# Editing a nanobody against deoxyuridine 5'-triphosphate nucleotidohydrolase

Target, deoxyuridine 5'-triphosphate nucleotidohydrolase: MPVESSCSIKFAKLSEKAFAPVRGSVQAAGYDLKSAYEYVIPGRGKELVKTDLQIQVPDGTYGRVAPRSGLAWKNHIDVGAGVIDADYRGNVGVVMFNHSDSDFKISPGDRVAQLICEKIAYPDLVEVKTLDSTERGDGGFGSTGTN

Starting nanobody: QVQLVESGGGLVQAGDSLRLSCAASGRTSGFQAAGWFRQALGKEREFVAVIELTPDFAYYTDSVKGRFTISRDNAKNTVYLQMNSLKPEDTAVYYCARLDPLLYSPSDLSDLADYWGQGTQVTVSS

Predicted starting complex, target first:
């Protein structure tokens, strides 16, 4: 397997309030994104938490804004949307839903999500009348429906 | 509750400049971004430029970067699009919009627009 030693994420700060993304460990799947501002997410509500970062992901990838496990499990925080197209150069925001009844407070510099670069394909769309069969397609439960 | 009125469109020759204005009236607080979109005949509406109010940041589609400048005058509740070095492919109806914050993809920007103007025609002849 060749080593891809030049794979990198480029980022720029849009304001002095931005915090650089950080990777918590060498093999962490993502880079922690930090809030640039103070927010209160109402119980049962949502908020767009700005990072004040622009990003450029490596060719052949897109950026995914994913939840942090602790916030999800302990604070009922969910991350919506989060598909960053490779050509997006706007402010990276974190759509945060609060599934609890209590307000959730965010301070500047708090880690609110993680950014993952994921490999992706860009296939052409081809319309056909029928699709190819698979071993499971027409049979449901194997080739005979009795197994 | 907010009304947006575009002006400044017209017929010009390639290489000319135009300045579009988008005046807002009614409720003008609470929006985090304003933008310009365009729709050429037979094509989908596309993103041109967006200015976010906090932080003060402008984002452009690649085809206009370096030629177009979005700006604002908060005292007049007006957003501008300065269009320099116009090309025939810039011919379109230009719409202004007020938006929720920027998210993720140029195609998503039109989905985030809460209010639209009626549009102003820009025609660039060669």

The site combined a largely hydrophobic strand surface (target L48, V65, G93 and V95) with a loop running from A81 to N91, which carried D85, D87 and Y88. Target L14, K50, D52 and Q54 lay alongside. The nanobody approached mainly through CDR2 and CDR3, and numbering here is sequential along each chain. Every structure and change in binding was computed, not measured.

## The CDR2 face and neighbouring loops

The first mutant combined Q32D in CDR1 with E52Y in CDR2. Binder Q32 had hydrogen-bonded to target K50, and binder E52 to target N91. With these edits in place, the target was predicted to be engaged less well than by the starting design. D32 formed a salt bridge with K50, but Y52 only grazed target Y88 and G90. The new charge pair may not have repaid the loss at N91.

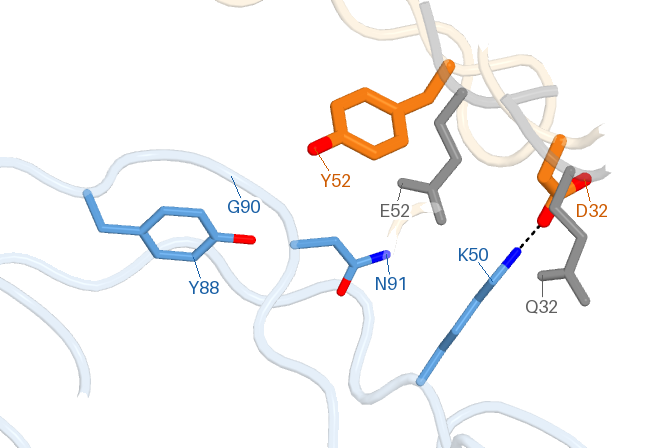
E52Y and Q32D near target K50, Y88, G90 and N91, with old side chains gray, new ones orange and target residues blue. Here and below, any dashes link polar atoms that lie close in one sampled model; only those that persist from model to model count as bonds in the text.

Next came Y59F in CDR2, with P101V and L109F in CDR3. Y59 had rested on target R89 and G90, P101 on target L48, and L109 had no consistent partner. The modelled interface became stronger, and this mutant became the current lead. V101 kept L48, while F59 and F109 both reached target Y88. Added aromatic packing was a plausible cause, though no edit was tested alone.

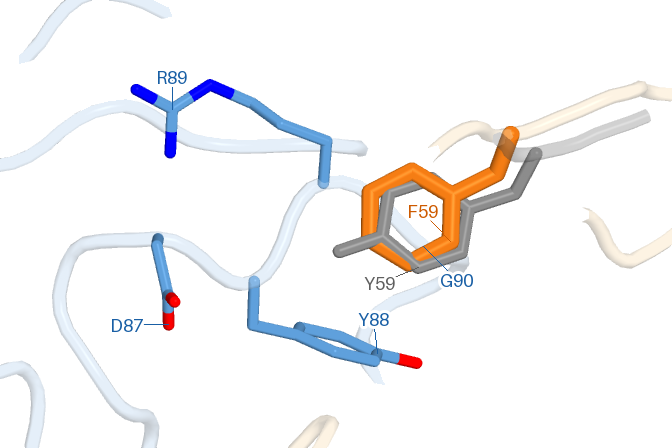
Y59F beside target D87, Y88, R89 and G90.

E52Q, P55V and L102Y were then tried together. In the current lead, binder E52 bonded to target K50 and N91, P55 lay against target L14 and D52, and L102 brushed target Y88. The set appeared strongly detrimental to predicted binding. No reliable pose emerged, so the contacts offered no explanation, although both a charge and a loop-stiffening proline had been removed.

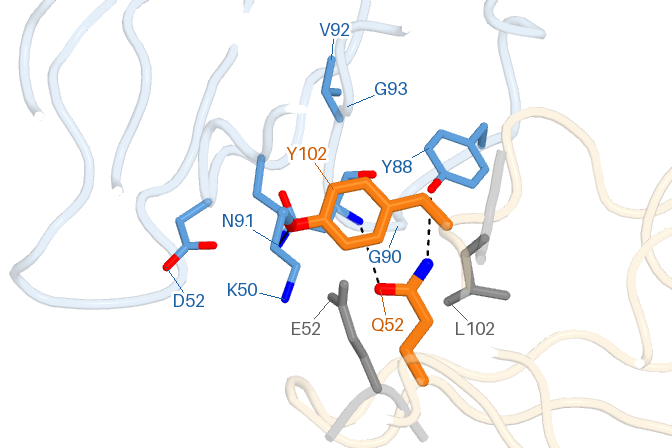
L102Y and E52Q with target K50, D52, Y88 and G90 to G93.

Another mutant carried Q32Y, F59Y and Y104G. Binder Q32 had bonded to target K50, and F59 had touched target Y88 and R89. Binder Y104 had covered target V65 and A81 to I84, hydrogen-bonding to the backbones of D85 and G93. The prediction was for a far less potent binder, with no dependable placement. Stripping away the broadly contacting tyrosine was the likeliest cause.

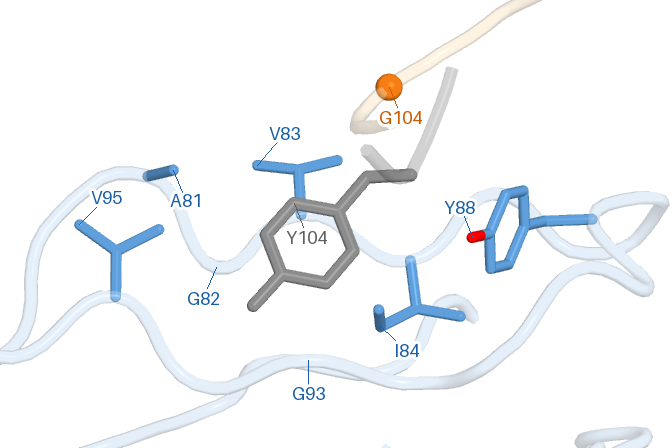
Y104G with target A81 to I84, Y88, G93 and V95.

E52Q returned with P55M and P106M, replacing the binder's contacts with target K50 and N91, L14 and D52, and D87 and Y88, respectively. The computed effect on binding was a large reduction. M55 retained L14, but Q52 and M106 barely reached the target, and binder Q32 and T54 lost their hydrogen bonds to K50. The CDR2 face seemed to have loosened.

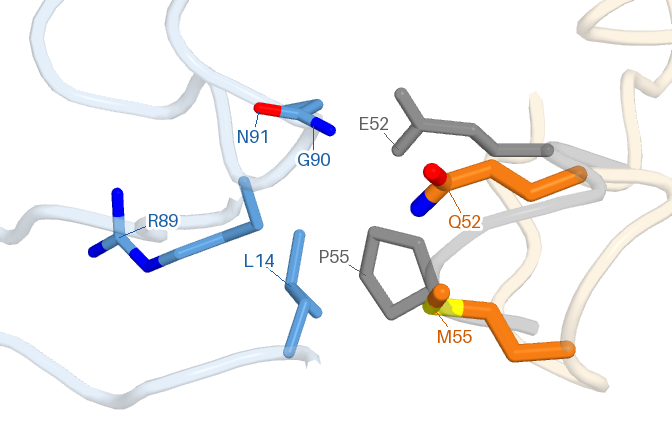
P55M and E52Q near target L14, R89, G90 and N91, with the old binder laid onto the new pose.

P55H, S105K and F109Y changed the proline against target L14 and D52, the serine hydrogen-bonded to target D85, and the ring on target Y88. They yielded a binder predicted to grip far less firmly than the current lead. Lysine might have been expected to suit D85, but without a trustworthy pose the responsible edit could not be identified.

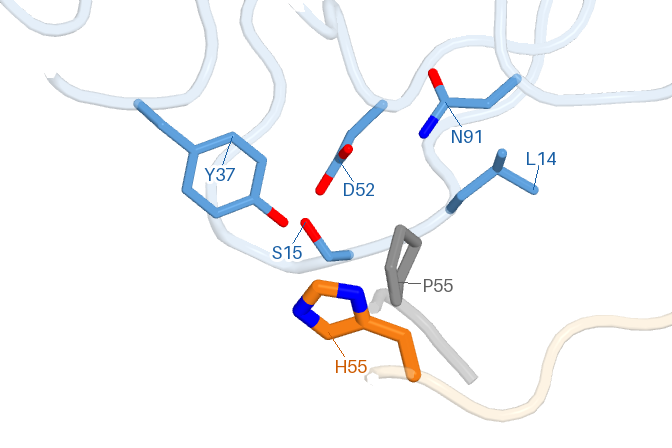
P55H, laid onto the earlier pose, near target L14, S15, Y37, D52 and N91.

F57N was paired with S105R. Binder F57 had leaned on target L14 and Q54, while S105 bonded to target D85. The target was now engaged better in the prediction, and both edits entered the current lead. N57 kept L14 and hydrogen-bonded to the backbone of target R89, while R105 formed a salt bridge with D85. Binder Q32 and E52 released target K50, and E52 shifted to G90 and the N91 backbone. The new polar pairings probably outweighed those losses.

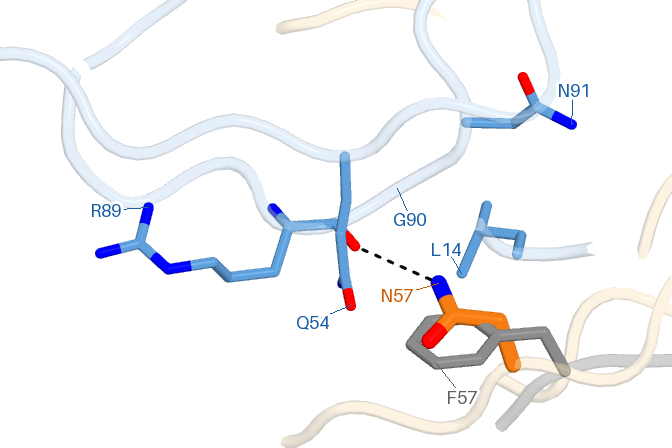
F57N among target L14, Q54, R89, G90 and N91.

## CDR3 and the edges of the site

P55I, V101Y and Y104F came next. Binder P55 had touched target L14, S15 and D52, V101 had met target L48, and Y104 had spanned the hydrophobic patch. The predicted interface became much weaker. F104 kept most of the packing but, lacking a hydroxyl, lost the bond to the target G93 backbone. Y101 scarcely met L48, and binder T54 lost its bond to target K50. Hydrophobic bulk apparently could not replace precise fit.

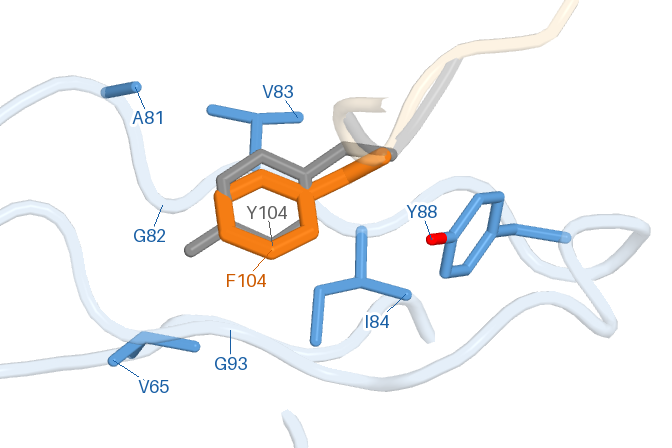
Y104F against target V65, A81 to I84, Y88 and G93.

T54Q and P106I altered a binder residue whose backbone bonded to target K50 and another that lay on target D87 and Y88. The pair appeared inconsequential for predicted binding and was not kept. Binder Q54 preserved the backbone bond, I106 retained D87, and binder Q32 regained K50. A main-chain interaction can survive a side-chain swap, which may explain the tolerance at 54.

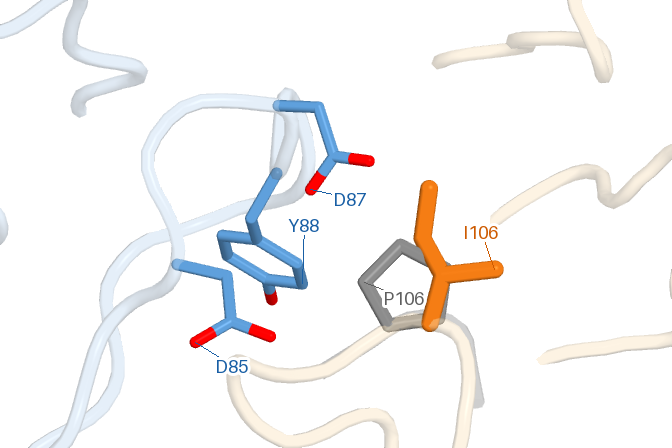
P106I beside target D85, D87 and Y88.

N57D and F109S replaced the amide at target L14 and R89 and the ring on target Y88. The modelling suggested a far less potent binder and found no convincing pose. Aspartate cannot donate a hydrogen bond as asparagine can, and serine offers little packing surface, so either edit could have contributed.

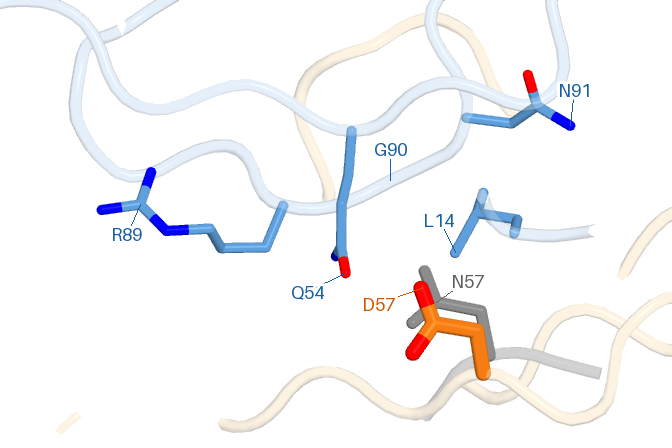
N57D, laid onto the earlier pose, near target L14, Q54, R89, G90 and N91.

In the mutant with N57S, L102R and Y104D, the residues replaced had bonded to target R89, held target Y88 through packing and a backbone bond, and covered the hydrophobic patch, respectively. The effect was a large reduction in predicted binding. The nanobody adopted a different pose, with R102 salt-bridged to target D85 and neither S57 nor D104 making lasting contact. A carboxylate was probably ill suited to the tyrosine's nonpolar seat.

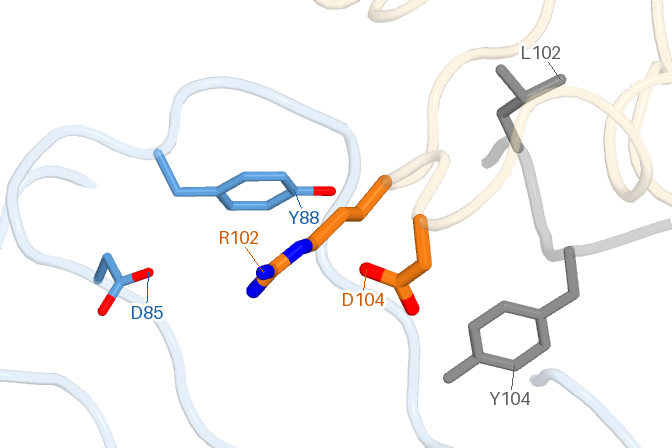
Y104D and L102R near target D85 and Y88, with the old binder laid onto the new pose.

D56E in CDR2 and D100P in CDR3 changed two binder residues with no persistent target contact. They yielded a binder computed to grip more firmly, which became the current lead. Neither new residue made steady contact either, so the interface did not explain the gain. Proline may have helped preorganize CDR3, but that was conjecture.

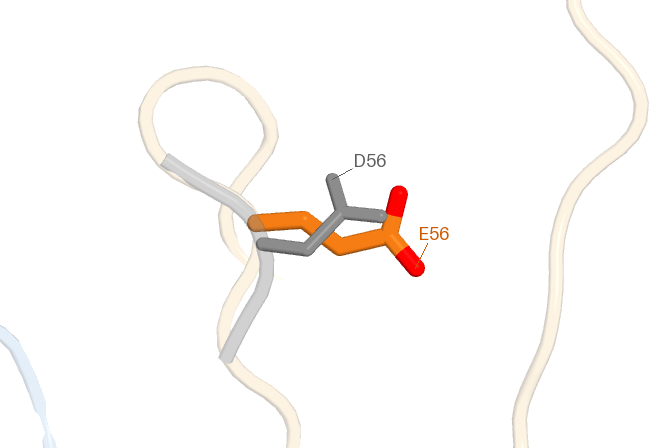
D56E, with no target residue close enough to be drawn.

## Around target D85 and Y88

R105M and F109L replaced the binder's salt bridge to target D85 and its ring against target Y88. With these in place, modelled engagement was far worse than for the current lead. M105 still touched D85 but carried no charge, L109 fell away, and binder L102 lost its backbone bond to Y88. The hold on this loop had probably weakened at both residues.

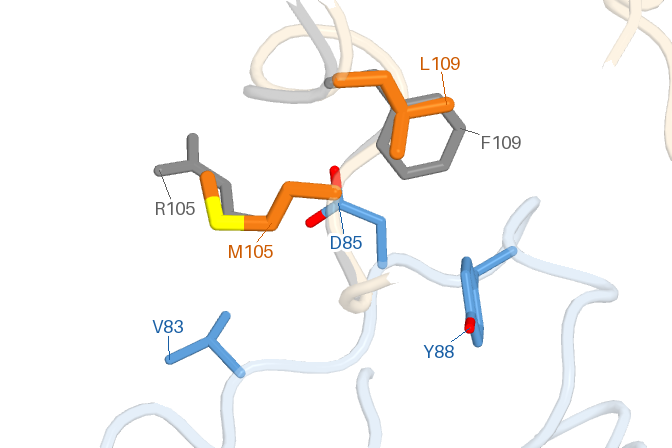
R105M and F109L with target V83, D85 and Y88.

Y104N and R105P changed the adjacent binder residues that covered the hydrophobic patch and paired with target D85. The computed interface became much weaker, and no pose was credible. Losing the ring and the charge could have accounted for that, and proline may also have distorted the backbone.

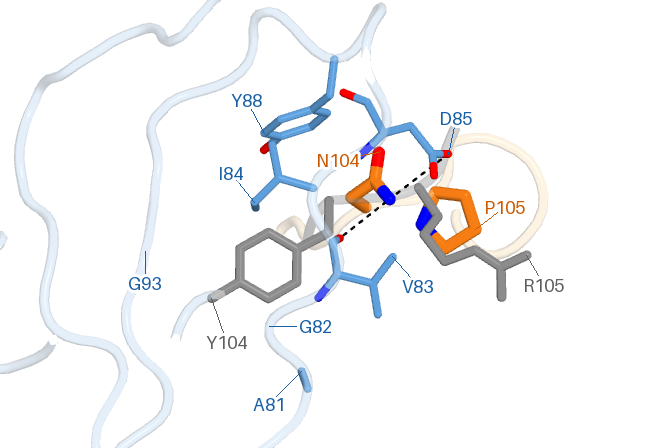
Y104N and R105P near target A81 to D85, Y88 and G93.

Y104A and R105K revisited the same patch-covering tyrosine and D85-bound arginine. They appeared highly detrimental in the prediction. A104 kept the backbone bond to target D85 and touched I84 and Y88, but left most of the patch bare. K105 touched D85 without a salt bridge, and binder L103 lost target V95. Backbone pairing and a positive charge were apparently insufficient.

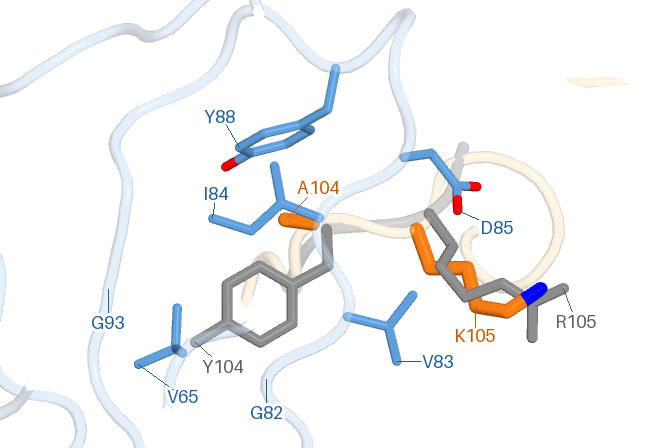
Y104A and R105K with target V65, G82 to D85, Y88 and G93.

## Across CDR2 and CDR3

N57Q, V101M and P106E altered the binder's contacts with target L14 and R89, L48, and D87, respectively. The mutant was expected to bind far less potently. Q57 kept the R89 bond but lost L14, and M101 stayed on L48. E106 made no stable contact, perhaps repelled by target D85 and D87. Binder E52 also abandoned target G90 and N91 for a salt bridge with K50.

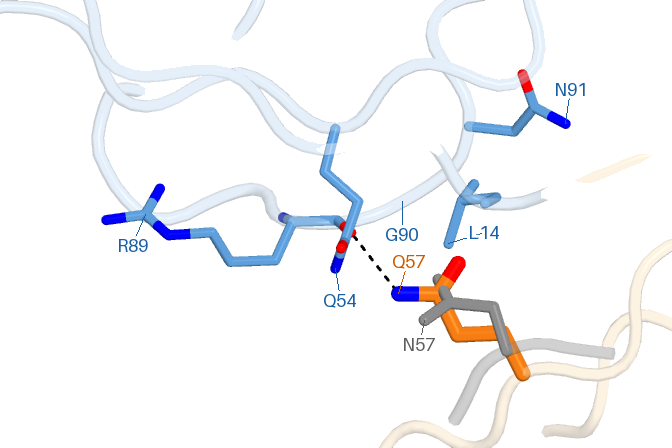
N57Q near target L14, Q54, R89, G90 and N91.

E52D, L102W and R105Q replaced binder residues that had held target G90 and N91, Y88, and D85, respectively. Predicted binding fell sharply. The binder's shorter D52 paired with target K50 instead of N91, W102 touched Y88 and G90 without the backbone bond, and Q105 hydrogen-bonded to D85. Binder D62 also came close to target D87, so repulsion may have compounded the loss of the arginine's salt bridge.

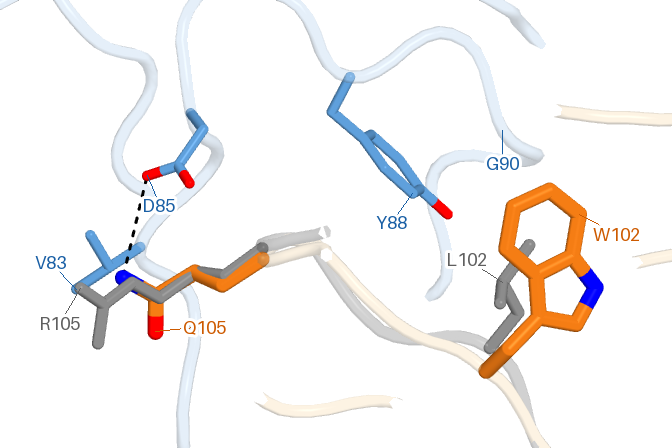
R105Q and L102W with target V83, D85, Y88 and G90.

E52V, T54I and L103G changed binder residues that had bonded to the target N91 backbone, bonded to target K50, and rested on target L48 and V95. The resulting binder was predicted to grip much less firmly and had no well-defined pose. Losing the polar group at 52 or the hydrophobic cover at 103 could each have mattered.

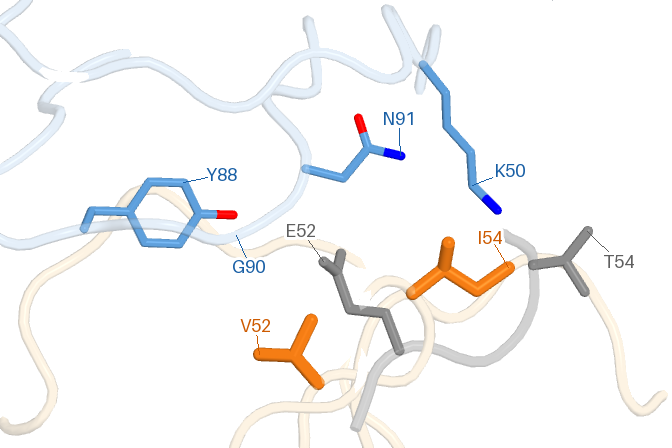
E52V and T54I near target K50, Y88, G90 and N91.

## What this target wants

The best design carried D56E, F57N, Y59F, D100P, P101V, S105R and L109F. Its interface was modelled with confidence, and its predicted binding was far better than the starting nanobody's.

Final nanobody: QVQLVESGGGLVQAGDSLRLSCAASGRTSGFQAAGWFRQALGKEREFVAVIELTPENAFYTDSVKGRFTISRDNAKNTVYLQMNSLKPEDTAVYYCARLPVLLYRPSDFSDLADYWGQGTQVTVSS

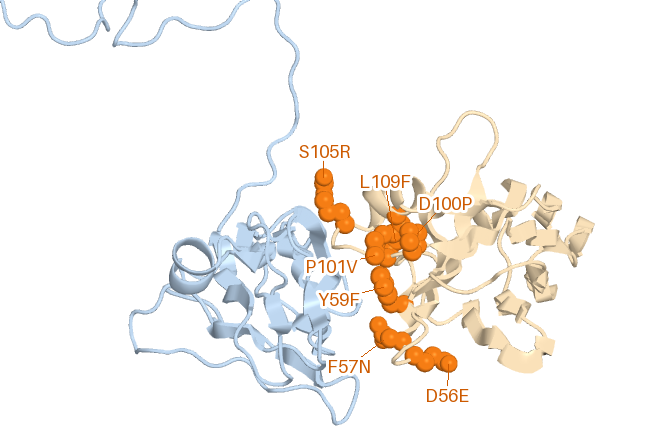
The final complex, with the target pale blue, the binder pale orange and side chains that differ from the start as orange spheres.

Because edits always came in groups, preferences at single positions remained inferences. In CDR3, the predictions favored tyrosine at 104, with its ring on target V65 and A81 to I84, its hydroxyl toward G93 and its backbone paired with D85. They favored arginine at 105 for target D85, aliphatic V101 and L103 over target L48 and V95, and L102 and F109 around target Y88.

In CDR2, the predictions favored F59 on target Y88, asparagine at 57 for the target R89 backbone, glutamate at 52 against target G90 and N91, and proline at 55 beside target L14. E56 and P100 were favored together without steady contact, while binder positions 54 and 106 tolerated glutamine and isoleucine.

The predictions went against every mutant that replaced binder Y104, E52 or P55, or gave up R105, N57 or F109 once acquired. They also disfavored the mutant with an acid at 106, beside the target's aspartates. Gaining a salt bridge to target K50 never made up for the accompanying changes, so the modelled preference was for a close fit to the hydrophobic patch and the loop from D85 to N91.